# A helical minibinder against a Paracoccaceae thioredoxin family protein

The target is a thioredoxin family protein from Paracoccaceae, and the sequence used may represent a single domain of it.

Target sequence: MAKSRKSKKSTKQRKAEQAARAASGATRRSFMAYLPYILGGVVLAAGLGFWGVQSVQAHFAEQDTSIVGQGTPTIVQVHDVTCSSCVNLQRETRAALAALDEGEIHYRVANLTTEEGLAFASKYGASYTTLLLFDGDGTLSRRITGETPRSRLREVFLAHVSGDSE

The binder was a 75-residue minibinder that faced the target with two helices.

Starting design: DPNERNFYILTIIHLLIDIYFYYKLLELKEELKKEGGDEEEKEEKKKEIKAAKIFIILEIILLIIQIYLFIILQQ

Modelled complex:
């Protein structure tokens, strides 16, 4: 019977095996302890990165007034970011537009700090704190000057897209 | 609008993640107060507590940056 062979596993071999198991367990515990932080950090960084890039691109795309007269009614705000009444009007305008579909009406900004925005404003004799309402063929049908509450702007925008303002 | 909607969704997700890791930090601190572990385990928990504090601080800074970017791009 091989009973003495079973008990001949050296103390040195058993200690080496126990040390290897302990080292493997310690490495796994350390990795698993930090995995949630790595996962959480990557998710948040990717989300912020995608949202940040899209937001910057949308901001600059909003300043493209070349779409005026290309089929969809367009509102162009003559705007200066240092003008508090412009910022207030823009906030009210965005709130009024939230009730409409993006395919029904476009919103663009003639930024007075750019050559293109300044040229657009000059073409229509418009100063800051002004909304220029264009129909789909590019005809200026209405202008609104000064801060205007969102409830009034909503009525005007709905009438504009339905053609009642004509 | 999609960008404003995505901002609120991202902010809510960020806050939920920060709340989760804050409670995890509290749990680690309570486990460190238990005096039954060996010194190696206590040192690993101290390192994890330090990592959790740094992570939460960085995420709060990112949230502040996100909010600032949203405000400045709304103009």
């Amino acid at each position: 019977m091989a009973k003495s062979r079973k008990s001949k596993k050296s103390t040195k071999q058993r200690k080496a095996e126990q040390a290897a198991r302990a080292a493997s367990g310690a490495t796994r515990r350390s990795f698993m302890a930090y995995l949630p932080y790595i996962l959480g950090g990557v998710v948040l960084a990717a989300g912020l990165g995608f949202w940040g890039v899209q937001s910057v691109q949308a901001h600059f795309a909003e300043q493209d007034t070349s779409i005026v007269g290309q089929g969809t009614p367009t509102i162009v705000q003559v705007h200066d970011v240092t003008c508090s009444s412009c910022v207030n009007l823009q906030r009210e305008t965005r709130a009024a537009l939230a009730a409409l579909d993006e395919g029904e009406i476009h919103y663009r900004v003639a930024n007075l700090t750019t050559e293109e925005g300044l040229a657009f404003a000059s073409k229509y004799g418009a100063s800051y704190t002004t909304l220029l309402l264009f129909d789909g063929d590019g005809t200026l049908s209405r202008r609104i000057t000064g801060e205007t509450p969102r409830s009034r702007l909503r009525e005007v925008f709905l009438a504009h897209v339905s053609g009642d303002s004509e | 609008d999609p960008n404003e909607r995505n901002f609120y969704i991202l902010t809510i997700i960020h806050l939920l993640i920060d709340i989760y890791f804050y409670y995890k930090l509290l749990e680690l601190k309570e486990e460190l107060k238990k005096e039954g572990g060996d010194e190696e385990e206590k040192e690993e928990k101290k390192k994890e507590i330090k990592a959790a504090k740094i992570f939460i601080i960085l995420e709060i800074i990112l949230l502040i940056i996100q909010i600032y970017l949203f405000i400045i791009l709304q103009q």

The site ran mainly along a hydrophobic helical stretch of the target, from Tyr34, Pro36 and Tyr37, past Gly40, Gly41, Leu44 and Leu48, to Trp51, Ser55 and His59. The binder's C-terminal end reached a separate patch around the target's His79 and Val81. All structures and binding outcomes here are computer predictions, not measurements.

Every swap below is in the binder. Each design was made from the current lead, the best design up to that point, and compared with it.

## Glu48→Arg/Phe55→Pro

With Glu48→Arg/Phe55→Pro, the design scored far below the starting one. Both residues sat in helix 2, where Glu48 had touched the target's Tyr37 and Phe55 had rested against its Tyr37 and Gly41. The variant could not be placed reliably on the target. Proline removes the aromatic surface and disrupts helical hydrogen bonding, making it a plausible culprit, but the arginine may also have contributed. Neither swap was kept.

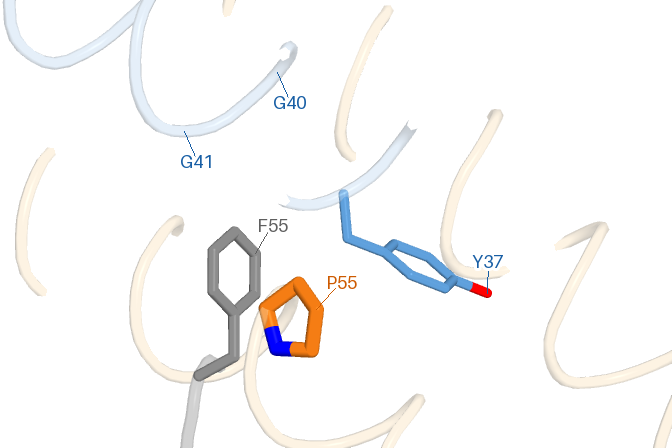
Phe55→Pro beside the target's Tyr37, Gly40 and Gly41, with the old side chain in gray, the new one in orange and target residues in blue. Dashes in these pictures mark polar contacts in a single prediction; only those that persist from model to model count as bonds in the text.

## Ile17→Phe

Ile17→Phe, in helix 1, scored level with the current lead. Isoleucine had leaned on the target's Leu44, and the larger ring kept that contact while reaching Gly40 and Val43. The nonpolar surface apparently had room for either side chain, but wider coverage brought no predicted gain, so Ile17 stayed.

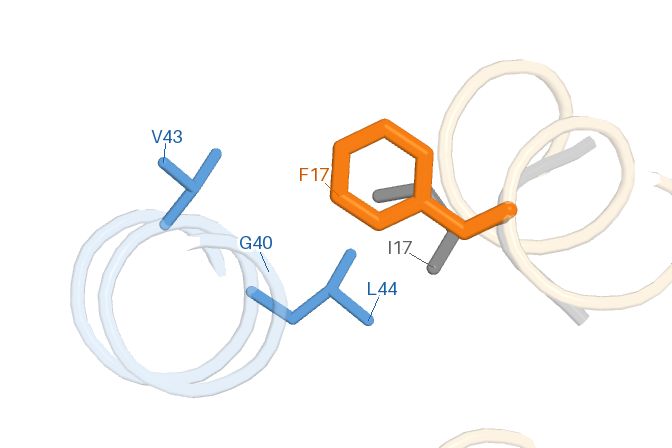
Ile17→Phe with the target's Gly40, Val43 and Leu44.

## Gln75→Trp

Gln75→Trp, at the binder's C-terminus, was predicted to destabilize the complex. Glutamine had touched the target's Val81 and made a backbone hydrogen bond with its His79. Tryptophan lay against the target's Val81 and Val87, but the hydrogen bond was gone. The bulky ring may have shifted the chain end, trading a polar anchor for less useful nonpolar contact. Gln75 was retained.

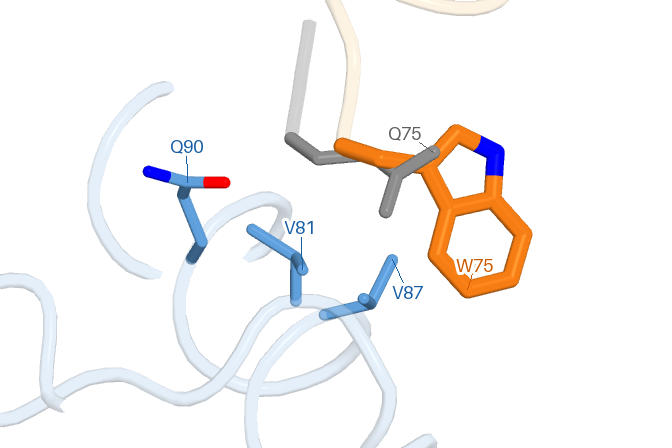
Gln75→Trp near the target's Val81, Val87 and Gln90.

## Ile13→Ala

The Ile13→Ala design scored about the same as the current lead. This helix 1 isoleucine had only grazed the target's Leu44, and alanine made no lasting contact. The position seemed too peripheral for its bulk to matter, and the lead was unchanged.

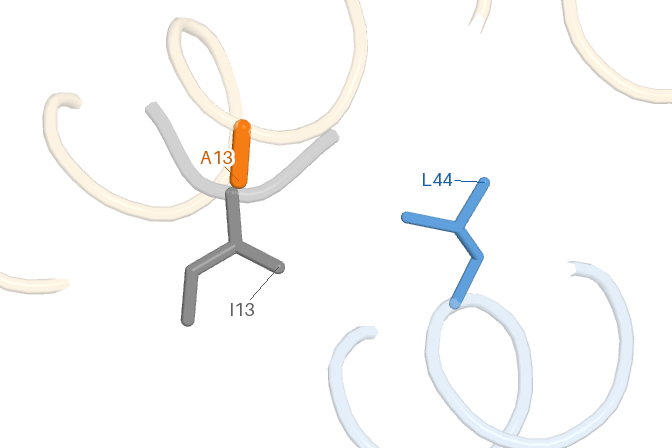
Ile13→Ala next to the target's Leu44.

## Leu69→Asn

Leu69→Asn was predicted to destabilize the complex severely. Leucine, late in helix 2, had sat against the target's Trp51, and with asparagine no dependable binding arrangement emerged. A short polar amide is a poor substitute for leucine against an indole ring, and it also favors helices less. This single swap suggested that nonpolar contact here was central to the interface, and Leu69 stayed.

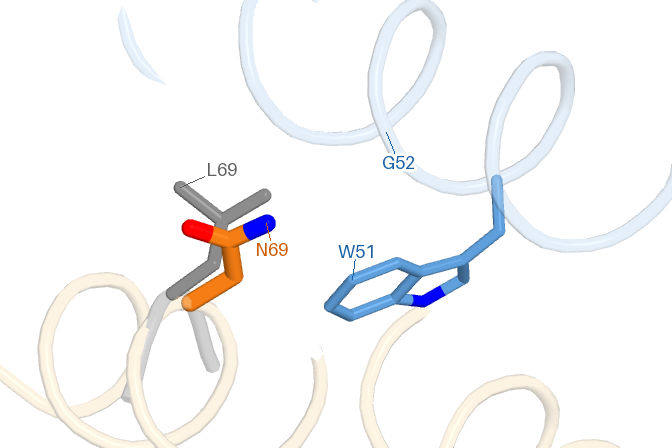
Leu69→Asn, laid onto the earlier design's pose, with the target's Trp51 and Gly52.

## Pro2→Asn/Glu48→Phe

Pro2→Asn/Glu48→Phe scored far below the current lead. Pro2, at the start of helix 1, had no steady contact with the target, while Glu48 had met the target's Tyr37. A phenylalanine might seem a natural partner for tyrosine, yet the variant's position on the target was left uncertain. With no trustworthy new contacts, the loss could not be explained or assigned to either swap, and both were dropped.

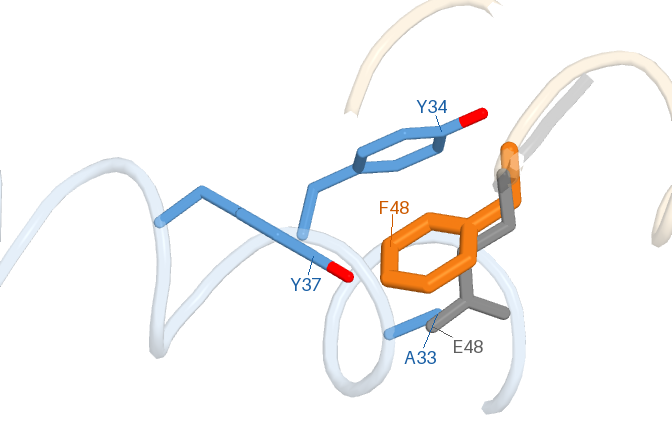
Glu48→Phe, laid onto the earlier design's pose, with the target's Ala33, Tyr34 and Tyr37.

## Asp1→Ser/Ala52→Ser

Asp1→Ser/Ala52→Ser scored above the current lead and replaced it. The N-terminal residue made no steady target contact in either form. In helix 2, Ser52 touched the target's Tyr37 just as alanine had, staying small while adding a hydroxyl. The contacts did not explain the gain, which could have come from that subtle change, from removing the terminal aspartate's charge, or from both.

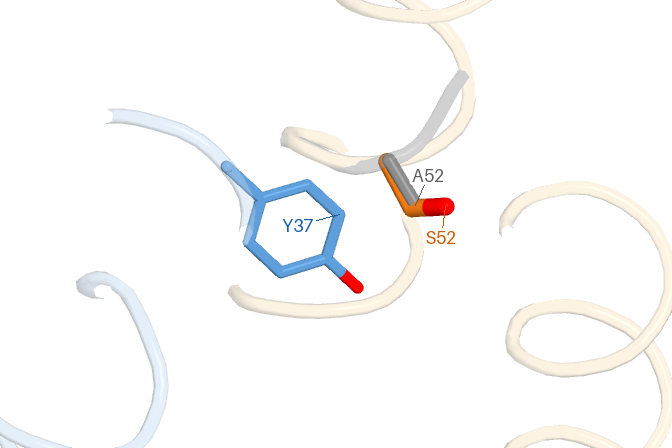
Ala52→Ser beside the target's Tyr37.

## Ala51→Val/Phe70→His

Ala51→Val/Phe70→His, both in helix 2, was predicted to stabilize the complex. Alanine had only brushed the target's Tyr34 in the current lead, whereas valine settled against it. Histidine kept phenylalanine's contact with the target's Trp51, using a smaller, more polar ring. Fuller packing at the tyrosine was a reasonable explanation, though neither swap was tested alone. Both were carried forward.

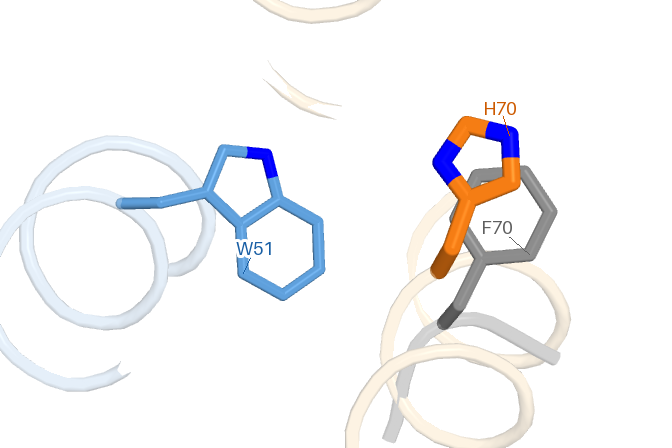
Phe70→His against the target's Trp51.

## Phe21→Leu

The design with Phe21→Leu scored below the current lead. From helix 1, phenylalanine had spanned the target's Pro36 and Tyr37, but leucine reached only Tyr37. The binder's Lys24 also lost touch with that tyrosine, and its Phe55 with the target's Gly40. The broad, flat ring probably helped seat both helices here in a way leucine could not, and Phe21 was kept.

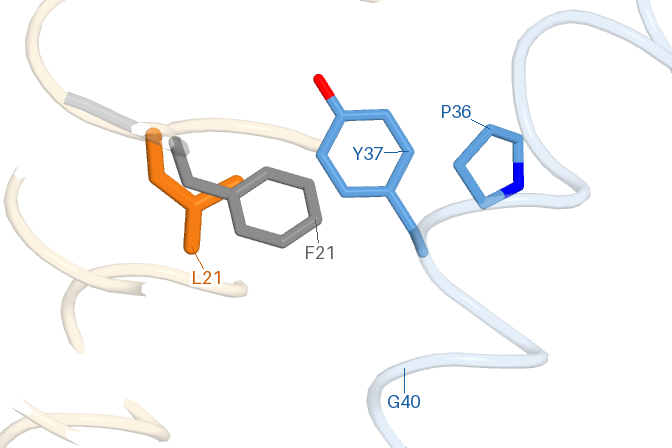
Phe21→Leu with the target's Pro36, Tyr37 and Gly40.

## Phe21→Tyr/Glu59→Lys

A large destabilization was predicted for Phe21→Tyr/Glu59→Lys. Tyrosine preserved the contacts with the target's Pro36 and Tyr37 and added a hydrogen bond to the Pro36 backbone. In helix 2, Lys59 touched the target's Leu44 as glutamate had, with the opposite charge.

Elsewhere, the binder's Glu44 gained a hydrogen bond to the target's Ser30, and its Glu48 met Ala33. However, the binder's Leu10, Ile17 and Gln75 parted from the target's Gly47, Leu44 and Val87, respectively. The binder appeared to have shifted toward one end of the site at the expense of central packing. Either swap could have caused this, and neither was adopted.

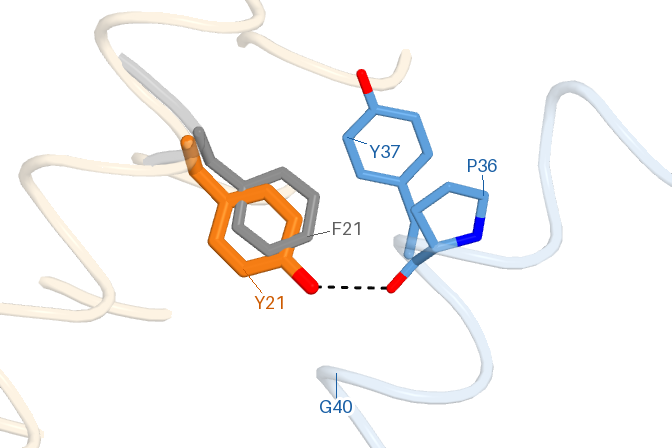
Phe21→Tyr with the target's Pro36, Tyr37 and Gly40.

## Pro2→Lys

Pro2→Lys left predicted binding essentially unchanged. Proline had made only glancing contact with the target's Glu102 in the current lead. Lysine could in principle pair with that acid, but it formed no steady contact, perhaps because it stayed mobile at the helix tip. Pro2 remained.

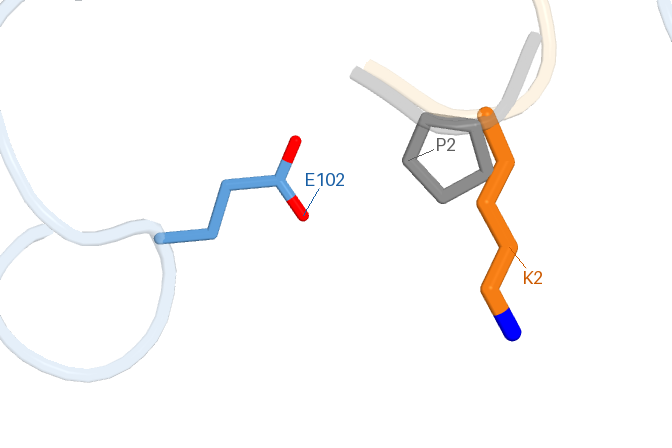
Pro2→Lys near the target's Glu102.

## Asn3→Val

Asn3→Val, early in helix 1, scored above the current lead and took its place. Asparagine had touched the target's Ser55 and hydrogen-bonded to it. Valine gave up that bond but lay against both Gln54 and Ser55 of the target, with a backbone hydrogen bond to its Trp51. A compact nonpolar side chain may have let the helix end sit more snugly, outweighing a polar bond for which water could compete.

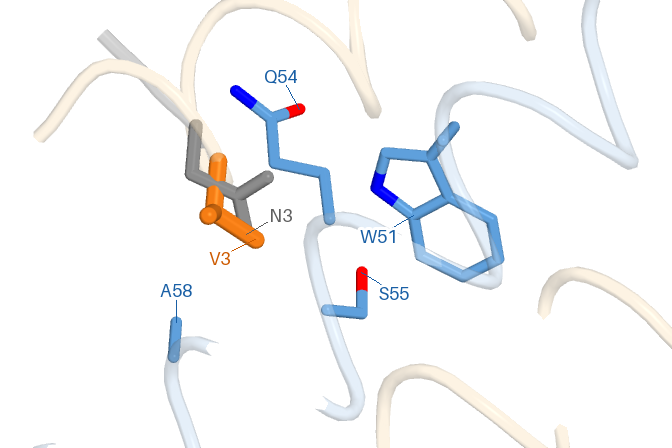
Asn3→Val with the target's Trp51, Gln54, Ser55 and Ala58.

## Glu48→Gln/Glu59→Asn

Glu48→Gln/Glu59→Asn scored on a par with the current lead. Binder residue 48, by now resting on the target's Tyr34, kept that contact as glutamine, and residue 59 stayed against the target's Leu44. Neither glutamate had been in a salt bridge with the target, which may be why neutral amides served as well. The pair was not carried forward.

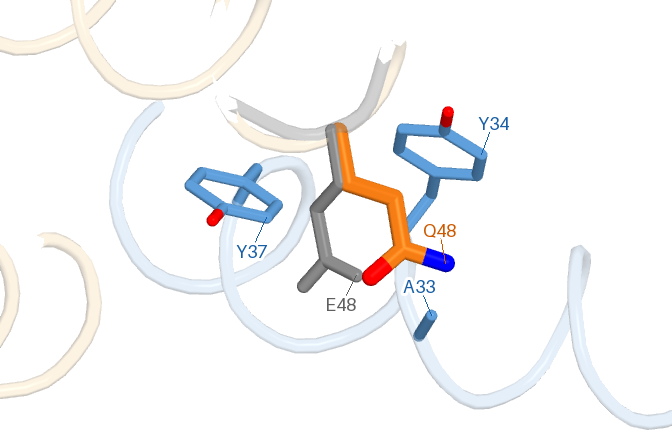
Glu48→Gln with the target's Ala33, Tyr34 and Tyr37.

## Leu15→Phe/Glu59→Asn

No clear change in stability was predicted for Leu15→Phe/Glu59→Asn. Position 15, in helix 1, had no lasting contact with the target as either leucine or phenylalanine, so the added ring had nothing there to engage. Asn59 again took over glutamate's contact with the target's Leu44. The current lead stood.

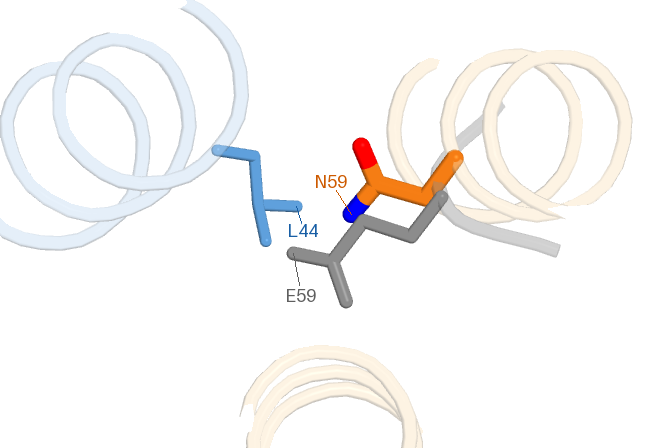
Glu59→Asn beside the target's Leu44.

## Val51→Asp/Leu69→Tyr

Val51→Asp/Leu69→Tyr scored below the current lead. Valine had covered the target's Tyr34, whereas aspartate met Tyr37 instead. Tyr69 kept leucine's contact with the target's Trp51 and added a hydrogen bond to its Gly52 backbone.

The binder's Glu44 gained a salt bridge with the target's Arg29, and its Ser52 exchanged packing for hydrogen bonds with the target's Tyr37. Meanwhile, the binder's Lys24 and Glu48 lost the target's Tyr37 and Tyr34, respectively. The new polar links seemingly failed to repay the lost packing around the tyrosines, though the two swaps could not be judged separately. Both were discarded.

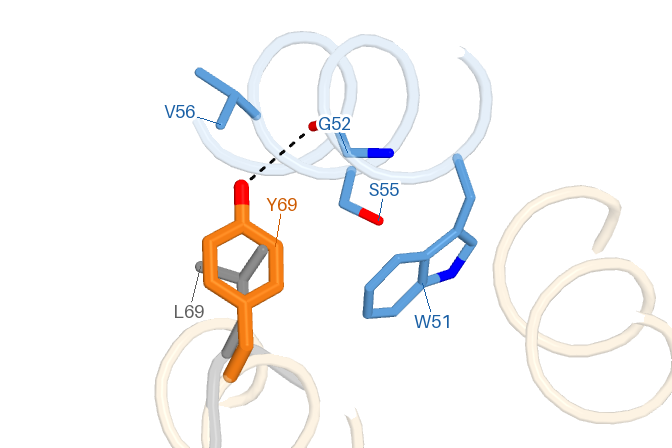
Leu69→Tyr with the target's Trp51, Gly52, Ser55 and Val56.

## Glu59→Asn

On its own, Glu59→Asn scored neither clearly above nor below the current lead. Asparagine touched the target's Leu44 as glutamate had. In agreement with the paired designs containing this swap, the contact seemed to need neither the negative charge nor the longer side chain. Glu59 was left in place.

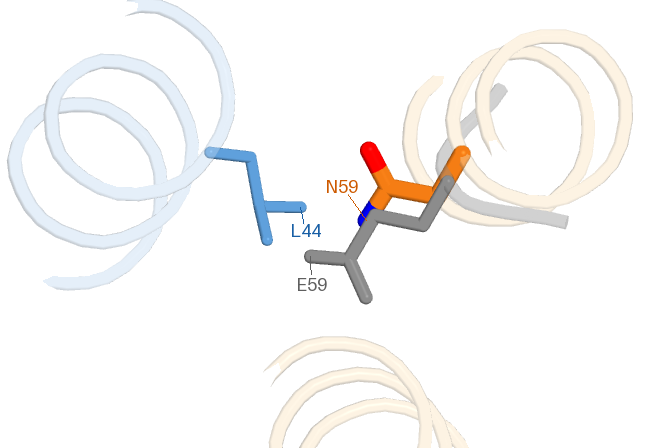
Glu59→Asn with the target's Leu44.

## What this target wants from a binder

The best design combined Asp1→Ser/Asn3→Val/Ala51→Val/Ala52→Ser/Phe70→His. It scored far above the starting design, with a confidently predicted interface.

Final design: SPVERNFYILTIIHLLIDIYFYYKLLELKEELKKEGGDEEEKEEKKKEIKVSKIFIILEIILLIIQIYLHIILQQ

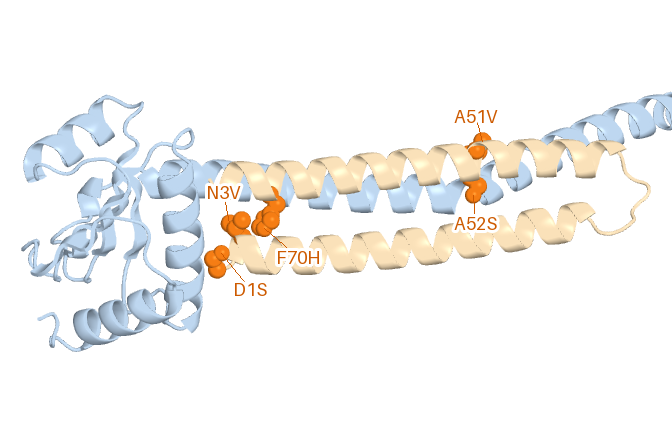
The whole final complex, with the target in pale blue, the binder in pale orange and side chains that differ from the start as orange spheres.

The predictions favored close, largely nonpolar packing along the target helix. The target's Trp51 was surrounded by the binder's Phe7, Leu10, Gln66, Leu69 and His70, and leucine at 69 was strongly preferred to asparagine. Nearby, a compact valine at binder position 3 was favored over asparagine.

At the other end, the target's Pro36 and Tyr37 were best served by the flat ring of the binder's Phe21, with Lys24, Ser52 and Phe55 also against Tyr37 and Val51 against Tyr34. Support for Val51, Ser52 and His70 came only from paired swaps. Around the target's Leu44 there was more latitude: binder position 17 accepted isoleucine or phenylalanine, and 59 accepted glutamate or asparagine. The swaps tried singly at binder positions 2 and 13 made little difference.

The predictions argued against leucine at binder position 21, asparagine at 69, and tryptophan at 75, where glutamine preserved the backbone hydrogen bond to the target's His79. Proline at 55, arginine or phenylalanine at 48, tyrosine at 21 or 69, lysine at 59 and aspartate at 51 warrant caution, although each appeared only in a losing pair. Designs that gained hydrogen bonds or a salt bridge while giving up several packing contacts scored lower, so the predictions favored keeping that packing intact.